# Nanobody variants against a Bacteroidota IS200/IS605 family transposase

Target transposase: MANTYTQLYFHVVFTVKYRQNLIRKDWEDELYKYITGIVSSQNQKMMIINGIPNHIHMLIGTKPNCNLSDLVRDIKANSSKWINSKKLVNTRFEWQSGFGAFTVGHSQVKRVVNYIKNQEKHHQRKSFKEEYIEFLKTNAVDYDEKYVFDRRQGN

Starting nanobody (both chains numbered sequentially): EVQLVESGGGVVQPGGSLRLSCAASGFTISSNLMYWYRQAAGIERELIAAISADGGTVYVDSVKGRFTISRDNSENTMYLQMNSLRAEDTGLYYCARFPEVVWVDEDSYRQLLSWGQGTLVTVSS

Here is the predicted structure of the unmutated complex.
């Protein structure tokens, strides 16, 4: 018998422009709460959000008809505006153009929640590229390293 | 290169049934999140059903209980069984694939999915 669900699940990742380490521990939780509010206001469910100073990970439960790109655009636009209006950084805060999104099967939701929960809260020495490749390997996702990190197409 | 080919569309009376097929090449259907979308004249494509890699299914309310998404891994083909068809089900039906590794500009949502060419379903009364 096929299992039927009401939501799809996406693991979404994006980074600070130029992978700068701008998200500080003293306000990262407020940022995460703000982003969670945006997701809820769009009638989607934030399963978990976490990150380090230069990027964030989210697992989002979406209604089947959610336009994920529109959601990510809203998150980025409103959160960068919030960060800048609060003067939380010394320079203009911007997110890097583009995002990664990976489908998460219903049987894998707990595993991905644990992965995101266990992101190091202490400032990581691992680059975004290193973590992203490691995540792809752990999830057995086929990828072209050139495409993932190529600035000409898709970021 | 990813290719998706829909078939099985046709003309049917209200209350009738059709089974759509989506033959895939260049990737394995059972390893991917797959969708059925439809497009009625003058409106945007709308998602109607999805099947995840682990076989879990999701439906929009308007088709729940009438449509069944399934797949045959040995033929690398996804299906949509459509029963109790209504006039509002008329449209061009597409299958689509969510790529497993995506780094795309937020303004390029269509580039998140690989699409077939569509198959026309007409429910006439």
């Amino acid at each position: 018998m096929a299992n039927t669900y009401t939501q799809l699940y996406f693991h979404v990742v994006f980074t600070v422009k130029y992978r700068q380490n701008l998200i500080r521990k003293d306000w990262e939780d407020e940022l995460y709460k703000y982003i969670t509010g945006i997701v809820s206001s769009q009638n989607q469910k934030m399963m978990i959000i976490n990150g380090i100073p230069n990027h964030i990970h989210m697992l989002i439960g979406t209604k089947p008809n959610c336009n994920l790109s529109d959601l990510v655009r809203d998150i980025k636009a409103n959160s960068s505006k919030w960060i800048n209006s609060k003067k939380l950084v010394n320079t203009r805060f911007e997110w890097q153009s583009g995002f990664g999104a990976f489908t998460v099967g219903h049987s894998q939701v707990k595993r991905v929640v644990n992965y995101i929960k266990n992101q190091e809260k202490h400032h990581q020495r691992k680059s975004f590229k290193e973590e992203y490749i490691e995540f792809l390997k752990t999830n057995a996702v086929d990828y072209d390293e050139k495409y993932v990190f190529d600035r000409r197409q898709g970021n | 290169e990813v290719q998706l080919v829909e078939s099985g569309g046709g003309v049917v009376q209200p209350g009738g049934s059709l089974r759509l097929s989506c033959a895939a090449s260049g990737f394995t259907i059972s390893s991917n999140l797959m969708y059925w979308y439809r497009q009625a004249a003058g409106i945007e494509r709308e998602l109607i059903a999805a099947i995840s890699a682990d076989g879990g299914t999701v439906y929009v309310d308007s088709v729940k209980g009438r449509f069944t998404i399934s797949r045959d891994n040995s033929e690398n083909t996804m299906y949509l069984q459509m029963n109790s068809l209504r006039a509002e089900d008329t449209g061009l039906y597409y299958c689509a694939r969510f790529p497993e590794v995506v780094w795309v500009d937020e303004d390029s949502y269509r580039q998140l999915l690989s699409w077939g060419q569509g198959t026309l379903v007409t429910v006439s009364s």

All structures and outcomes here are computed predictions, and none has been checked by experiment.

## 1. V to F at position 58, L to H at position 112

Carrying these mutations, the binder forms a weaker predicted interaction than the starting nanobody, which remains the working design. In CDR2, V58 rests against target Y5, L8 and P64. The larger ring trades Y5 for T6, and binder A50 loses target L8. Crowding is plausible, although position 112, without lasting contact in either form, may also contribute.

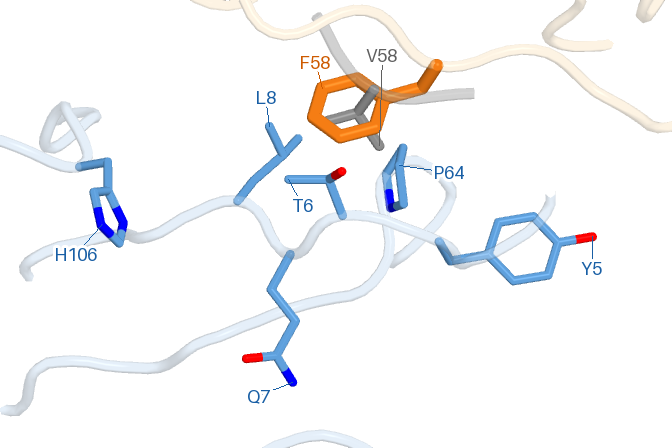
V to F at position 58, with the old side chain gray, the new one orange and target residues, including Y5, L8 and P64, blue. In every panel, a dashed line is a polar contact in that particular model; a bond that most other predictions lack is treated as absent in the text.

## 2. E to D at position 106

With this mutation, predicted association is on par with the working design, which stays. The shorter CDR3 side chain gives up packing against target V72, R73, K76, G98 and F99, but keeps the K76 salt bridge and the hydrogen bonds to R73 and G98. That packing appears dispensable.

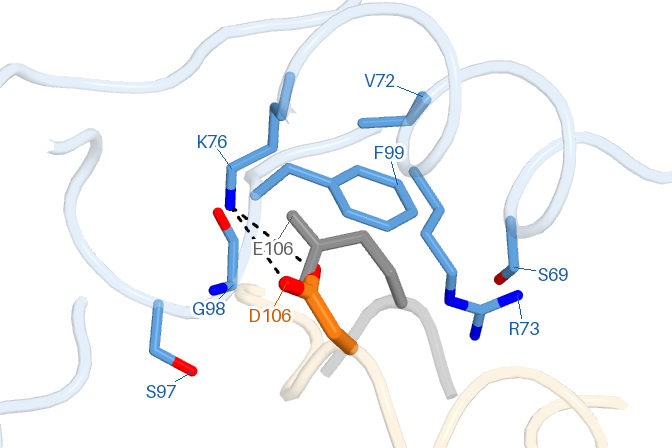
E to D at position 106, beside target R73, K76 and G98.

## 3. D to L at position 54, V to Q at position 58

For this candidate, predicted binding strength shrinks sharply, and no reliable complex emerges. In CDR2, D54 normally hydrogen-bonds to target H106 and S107, which a leucine side chain cannot do. Glutamine brings a polar group to the hydrophobic patch around target L8. Either change could be responsible.

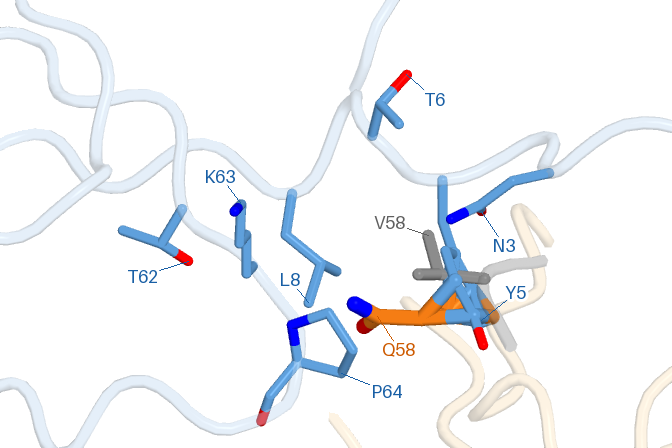
V to Q at position 58, near target Y5, L8 and P64.

## 4. L to P at position 33

Set against the working design, this candidate is predicted to bind worse. In CDR1, L33 touches target F10 and T103, whereas proline reaches only T103. Binder A50 also loses target L8, and binder E106 its hydrogen bond to target R73. Proline may both cover less surface and constrain the backbone.

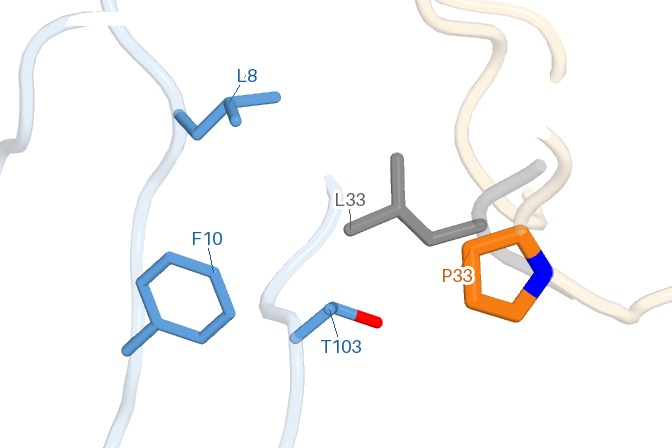
L to P at position 33, with target L8, F10 and T103.

## 5. V to T at position 104

Carrying this mutation, the binder forms a modelled interaction that matches the working design's, so valine stays. Threonine loses the packing against target F99 but preserves the backbone hydrogen bond to it. The main chain seems to matter most at this CDR3 position.

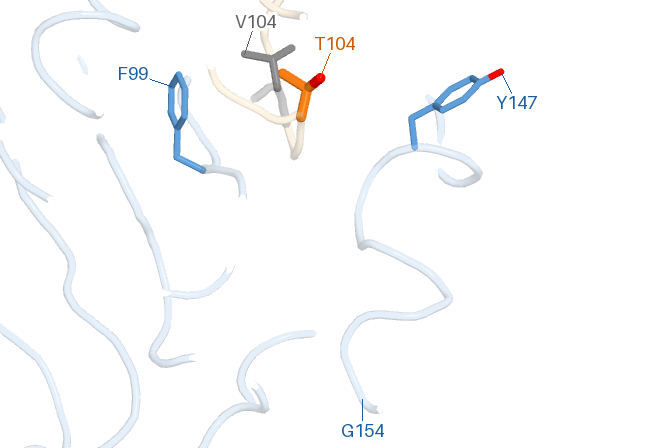
V to T at position 104, beside target F99.

## 6. V to F at position 101

With this mutation, predicted association is favored, and the candidate becomes the working design. In CDR3, V101 touches only target F102, while phenylalanine also reaches G100, Y132, L136 and V148. The ring probably fills a hydrophobic area that valine leaves uncovered. Binder L33 and Y35 also gain contact with target L8.

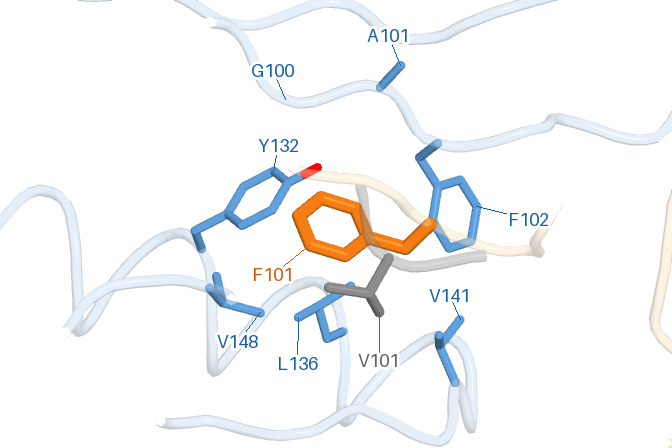
V to F at position 101, among target F102, Y132, L136 and V148.

## 7. D to Y at position 105, S to D at position 108

For this candidate, predicted binding strength grows, and both CDR3 mutations enter the working design. D105 only grazes target S97 and G98, whereas tyrosine lies against R151, a common pairing of an aromatic ring with arginine. Position 108, previously without a stable partner, now hydrogen-bonds to target N67 despite the nearby negative charge of D70. Some contacts with target L8 and R73 lapse, and this comparison cannot divide the credit.

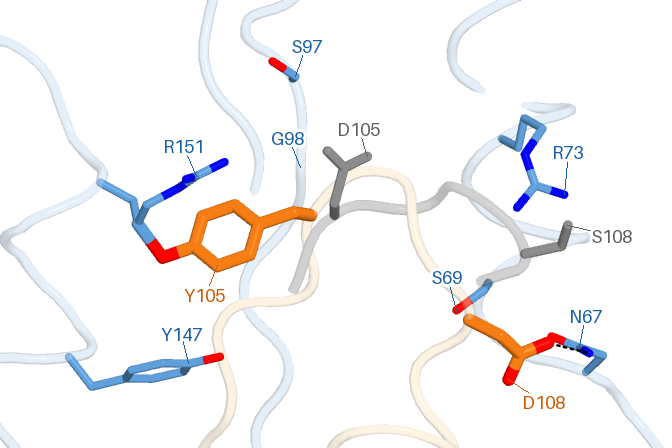
D to Y at position 105 and S to D at position 108, with target N67 and R151.

## 8. E to N at position 100, Y to I at position 105

Compared with the working design, this candidate is predicted to bind equally well, and neither mutation is kept. Like E100, N100 pairs with the backbone of target T103 and touches V141, neither of which requires a charge. I105 loses target R151 and merely brushes G98. The contacts do not explain why that loss has no net cost.

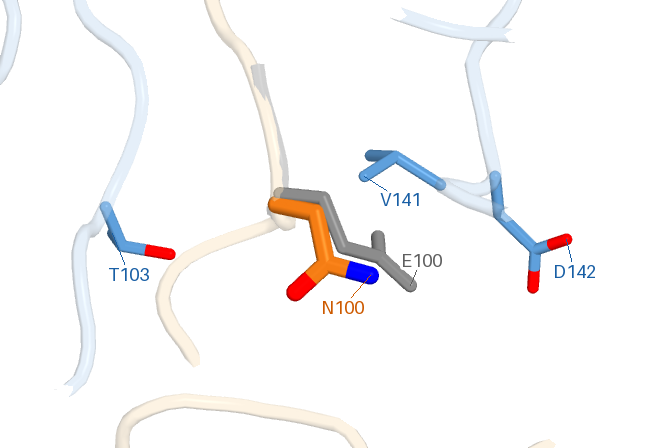
E to N at position 100, near target T103 and V141.

## 9. Y to W at position 105, Y to N at position 109

Carrying these mutations, the binder forms a weaker predicted interaction than the working design. W105 keeps target R151 and adds S97. N109, however, gives up the tyrosine's hold on target N67, L68 and S69, and neighboring binder D108 loses its hydrogen bond. Position 109 is the likelier cause, though it is not changed alone.

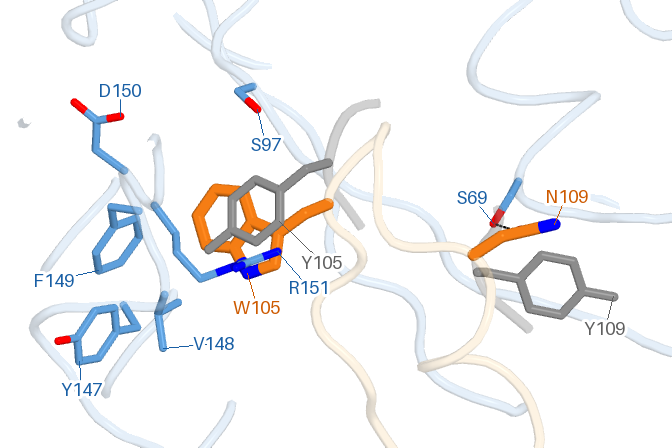
Y to W at position 105 and Y to N at position 109, with target S69, S97 and R151.

## 10. D to N at position 108

With this mutation, predicted association is disfavored relative to the working design. Removing a negative charge near target D70 might look helpful, but asparagine keeps no lasting contact with the target. The aspartate's hydrogen bond to N67 apparently outweighs any repulsion.

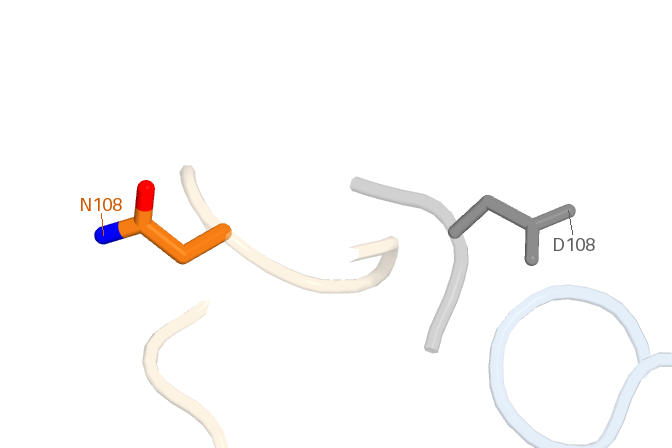
D to N at position 108, with the old binder laid onto the new pose and no target residue close enough to draw.

## 11. G to Y at position 56, F to W at position 98

For this candidate, computed binding strength falls steeply. In CDR2, Y56 presses against target N3, Y5 and H106, which glycine hardly reaches, while W98 in CDR3 retains target F10 and T103. Binder T57 loses a hydrogen bond to target N3, and binder D54 its packing on target S107. Added bulk at either site may disturb the fit.

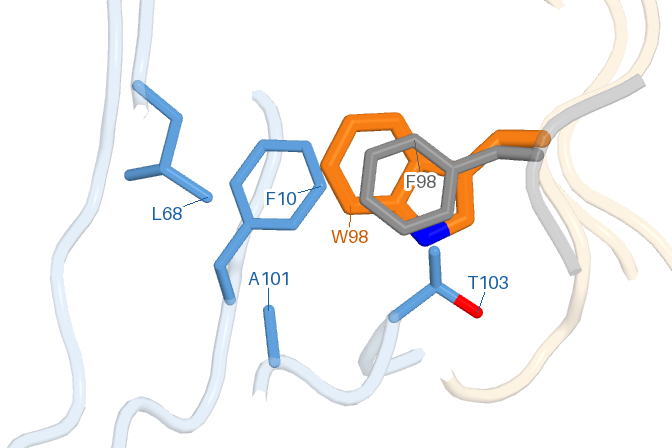
F to W at position 98, beside target F10 and T103.

## 12. T to K at position 57, W to D at position 103

Judged against the working design, this candidate is expected to bind far worse. K57 keeps the backbone pairing with target N3 and Y5 but lacks threonine's side-chain hydrogen bonds to N3 and T4. D103 exchanges tryptophan's packing over target G98, F99 and G100 for salt bridges with R151 and R152. These seem insufficient to repay the combined losses.

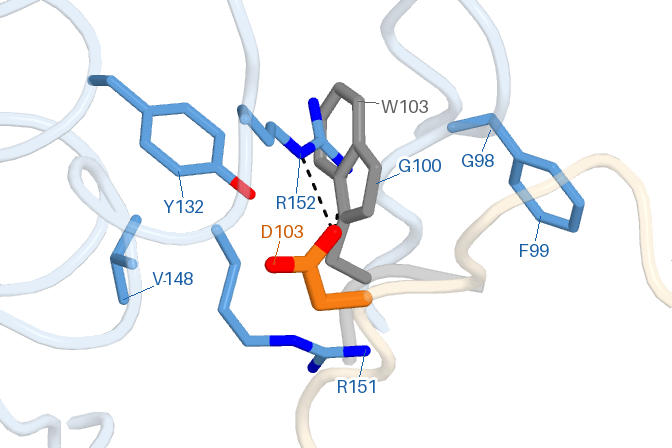
W to D at position 103, with target F99, G100, R151 and R152.

## 13. D to L at position 54, F to W at position 98

Carrying these mutations, the binder forms a much weaker predicted interaction and cannot be placed with confidence. Leucine removes the carboxylate that bonds to target H106 and S107, and tryptophan adds bulk beside target F10. Each mutation has appeared in another poorly ranked pair, but neither alone, so their shares are unknown.

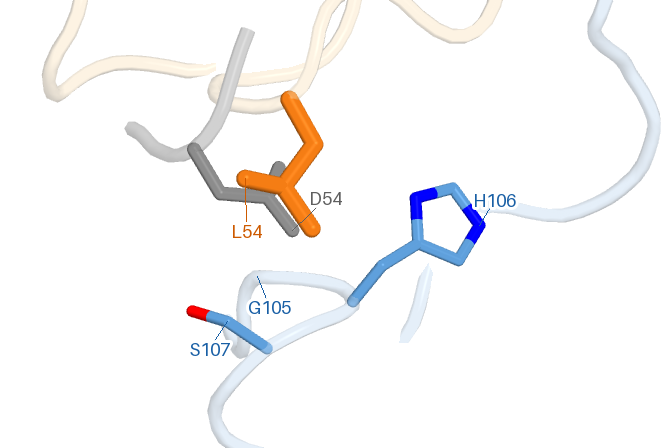
D to L at position 54, near target G105, H106 and S107.

## 14. Y to W at position 35, Y to Q at position 105

With these mutations, predicted association is strongly disfavored. In CDR1, W35 turns a glancing contact with target L8 into packing. Q105 loses target R151, and binder D54 no longer packs against target S107. These modest changes do not account for so large a drop, especially as candidate 8 tolerates losing R151.

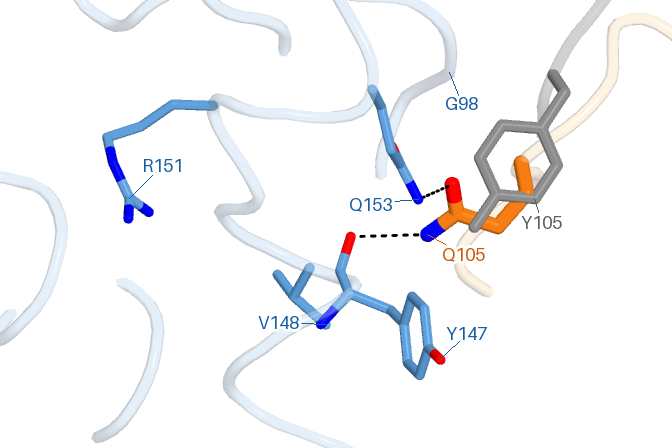
Y to Q at position 105, with target G98 and R151.

## 15. A to M at position 50

For this candidate, predicted binding strength shrinks greatly, leaving no trustworthy bound arrangement. The small methyl group of A50 in CDR2 sits directly against target L8. There is probably no room for methionine's longer chain, hydrophobic though it is.

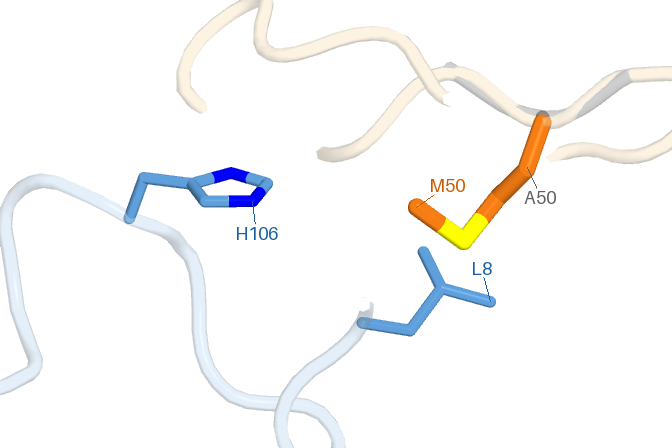
A to M at position 50, laid onto the earlier design's pose beside target L8 and H106.

## 16. Y to H at position 105

Weighed against the working design, this candidate is predicted to bind worse. Histidine leaves target R151 and only skims S97 and G98. Since isoleucine also loses R151 in candidate 8 without a net penalty, indirect effects may matter: here binder D108 and Y109 both lose target N67, and binder V60 loses target P64.

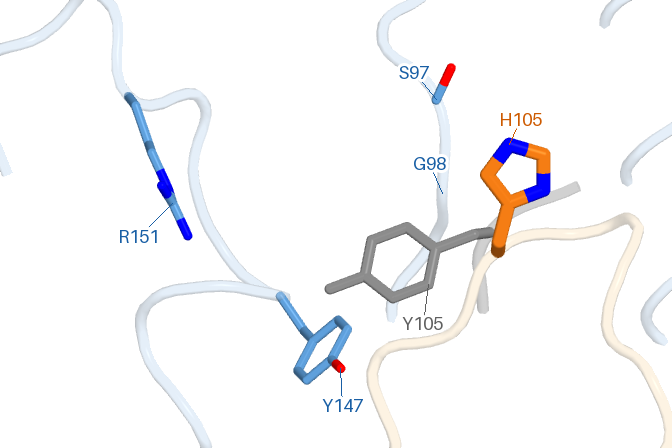
Y to H at position 105, near target S97, G98 and R151.

## 17. S to T at position 52, F to M at position 98

Carrying these mutations, the binder forms a stronger predicted interaction and becomes the working design. Position 52 in CDR2 stays marginal, brushing target L8 and H106 instead of G105 and H106. M98 touches target F10 and T103 just as phenylalanine does. Its flexible chain may fit more easily, but the contacts neither explain the gain nor assign it to one mutation.

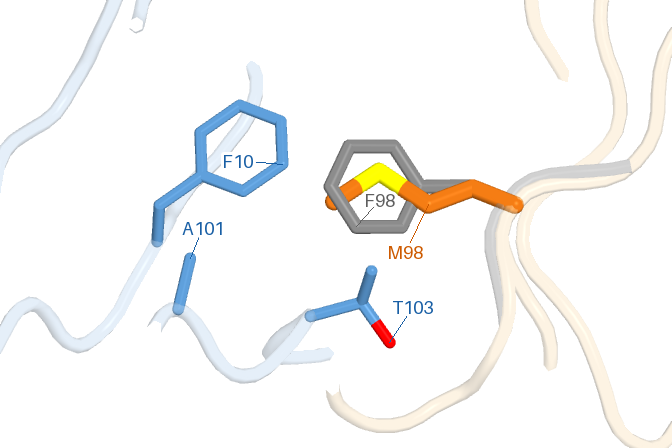
F to M at position 98, with target F10, A101 and T103.

## The final design and what the target favors

Candidate 17 is the best overall, with predicted binding far better than the start. It carries T52, M98, F101, Y105 and D108.

Final sequence: EVQLVESGGGVVQPGGSLRLSCAASGFTISSNLMYWYRQAAGIERELIAAITADGGTVYVDSVKGRFTISRDNSENTMYLQMNSLRAEDTGLYYCARMPEFVWVYEDDYRQLLSWGQGTLVTVSS

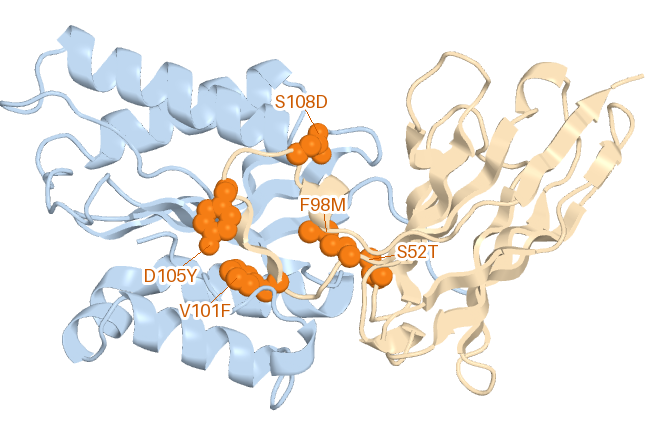
The whole final complex, with the target pale blue, the binder pale orange and side chains that differ from the start as orange spheres.

The predictions favor a CDR3 whose backbone, at positions 100, 102, 104 and 105, pairs with the target strand from G98 to T103. Around it, they favor a large hydrophobic side chain at 101, facing target F102, Y132 and L136, and aspartate at 108 for target N67. Tyrosine beats histidine at 105, while threonine at 104 and aspartate at 106 are tolerated. Evidence from paired mutations supports aromatic W103 and Y109, and M98 together with T52.

Elsewhere on the binder, the models prefer leucine at 33 and a small residue at 50. Paired mutations also suggest keeping compact V58 and the hydrogen-bonding D54 and T57. The predictions argue against proline at 33, asparagine at 108, extra bulk facing target L8 (most clearly at 50) and, less certainly, tryptophan at 98.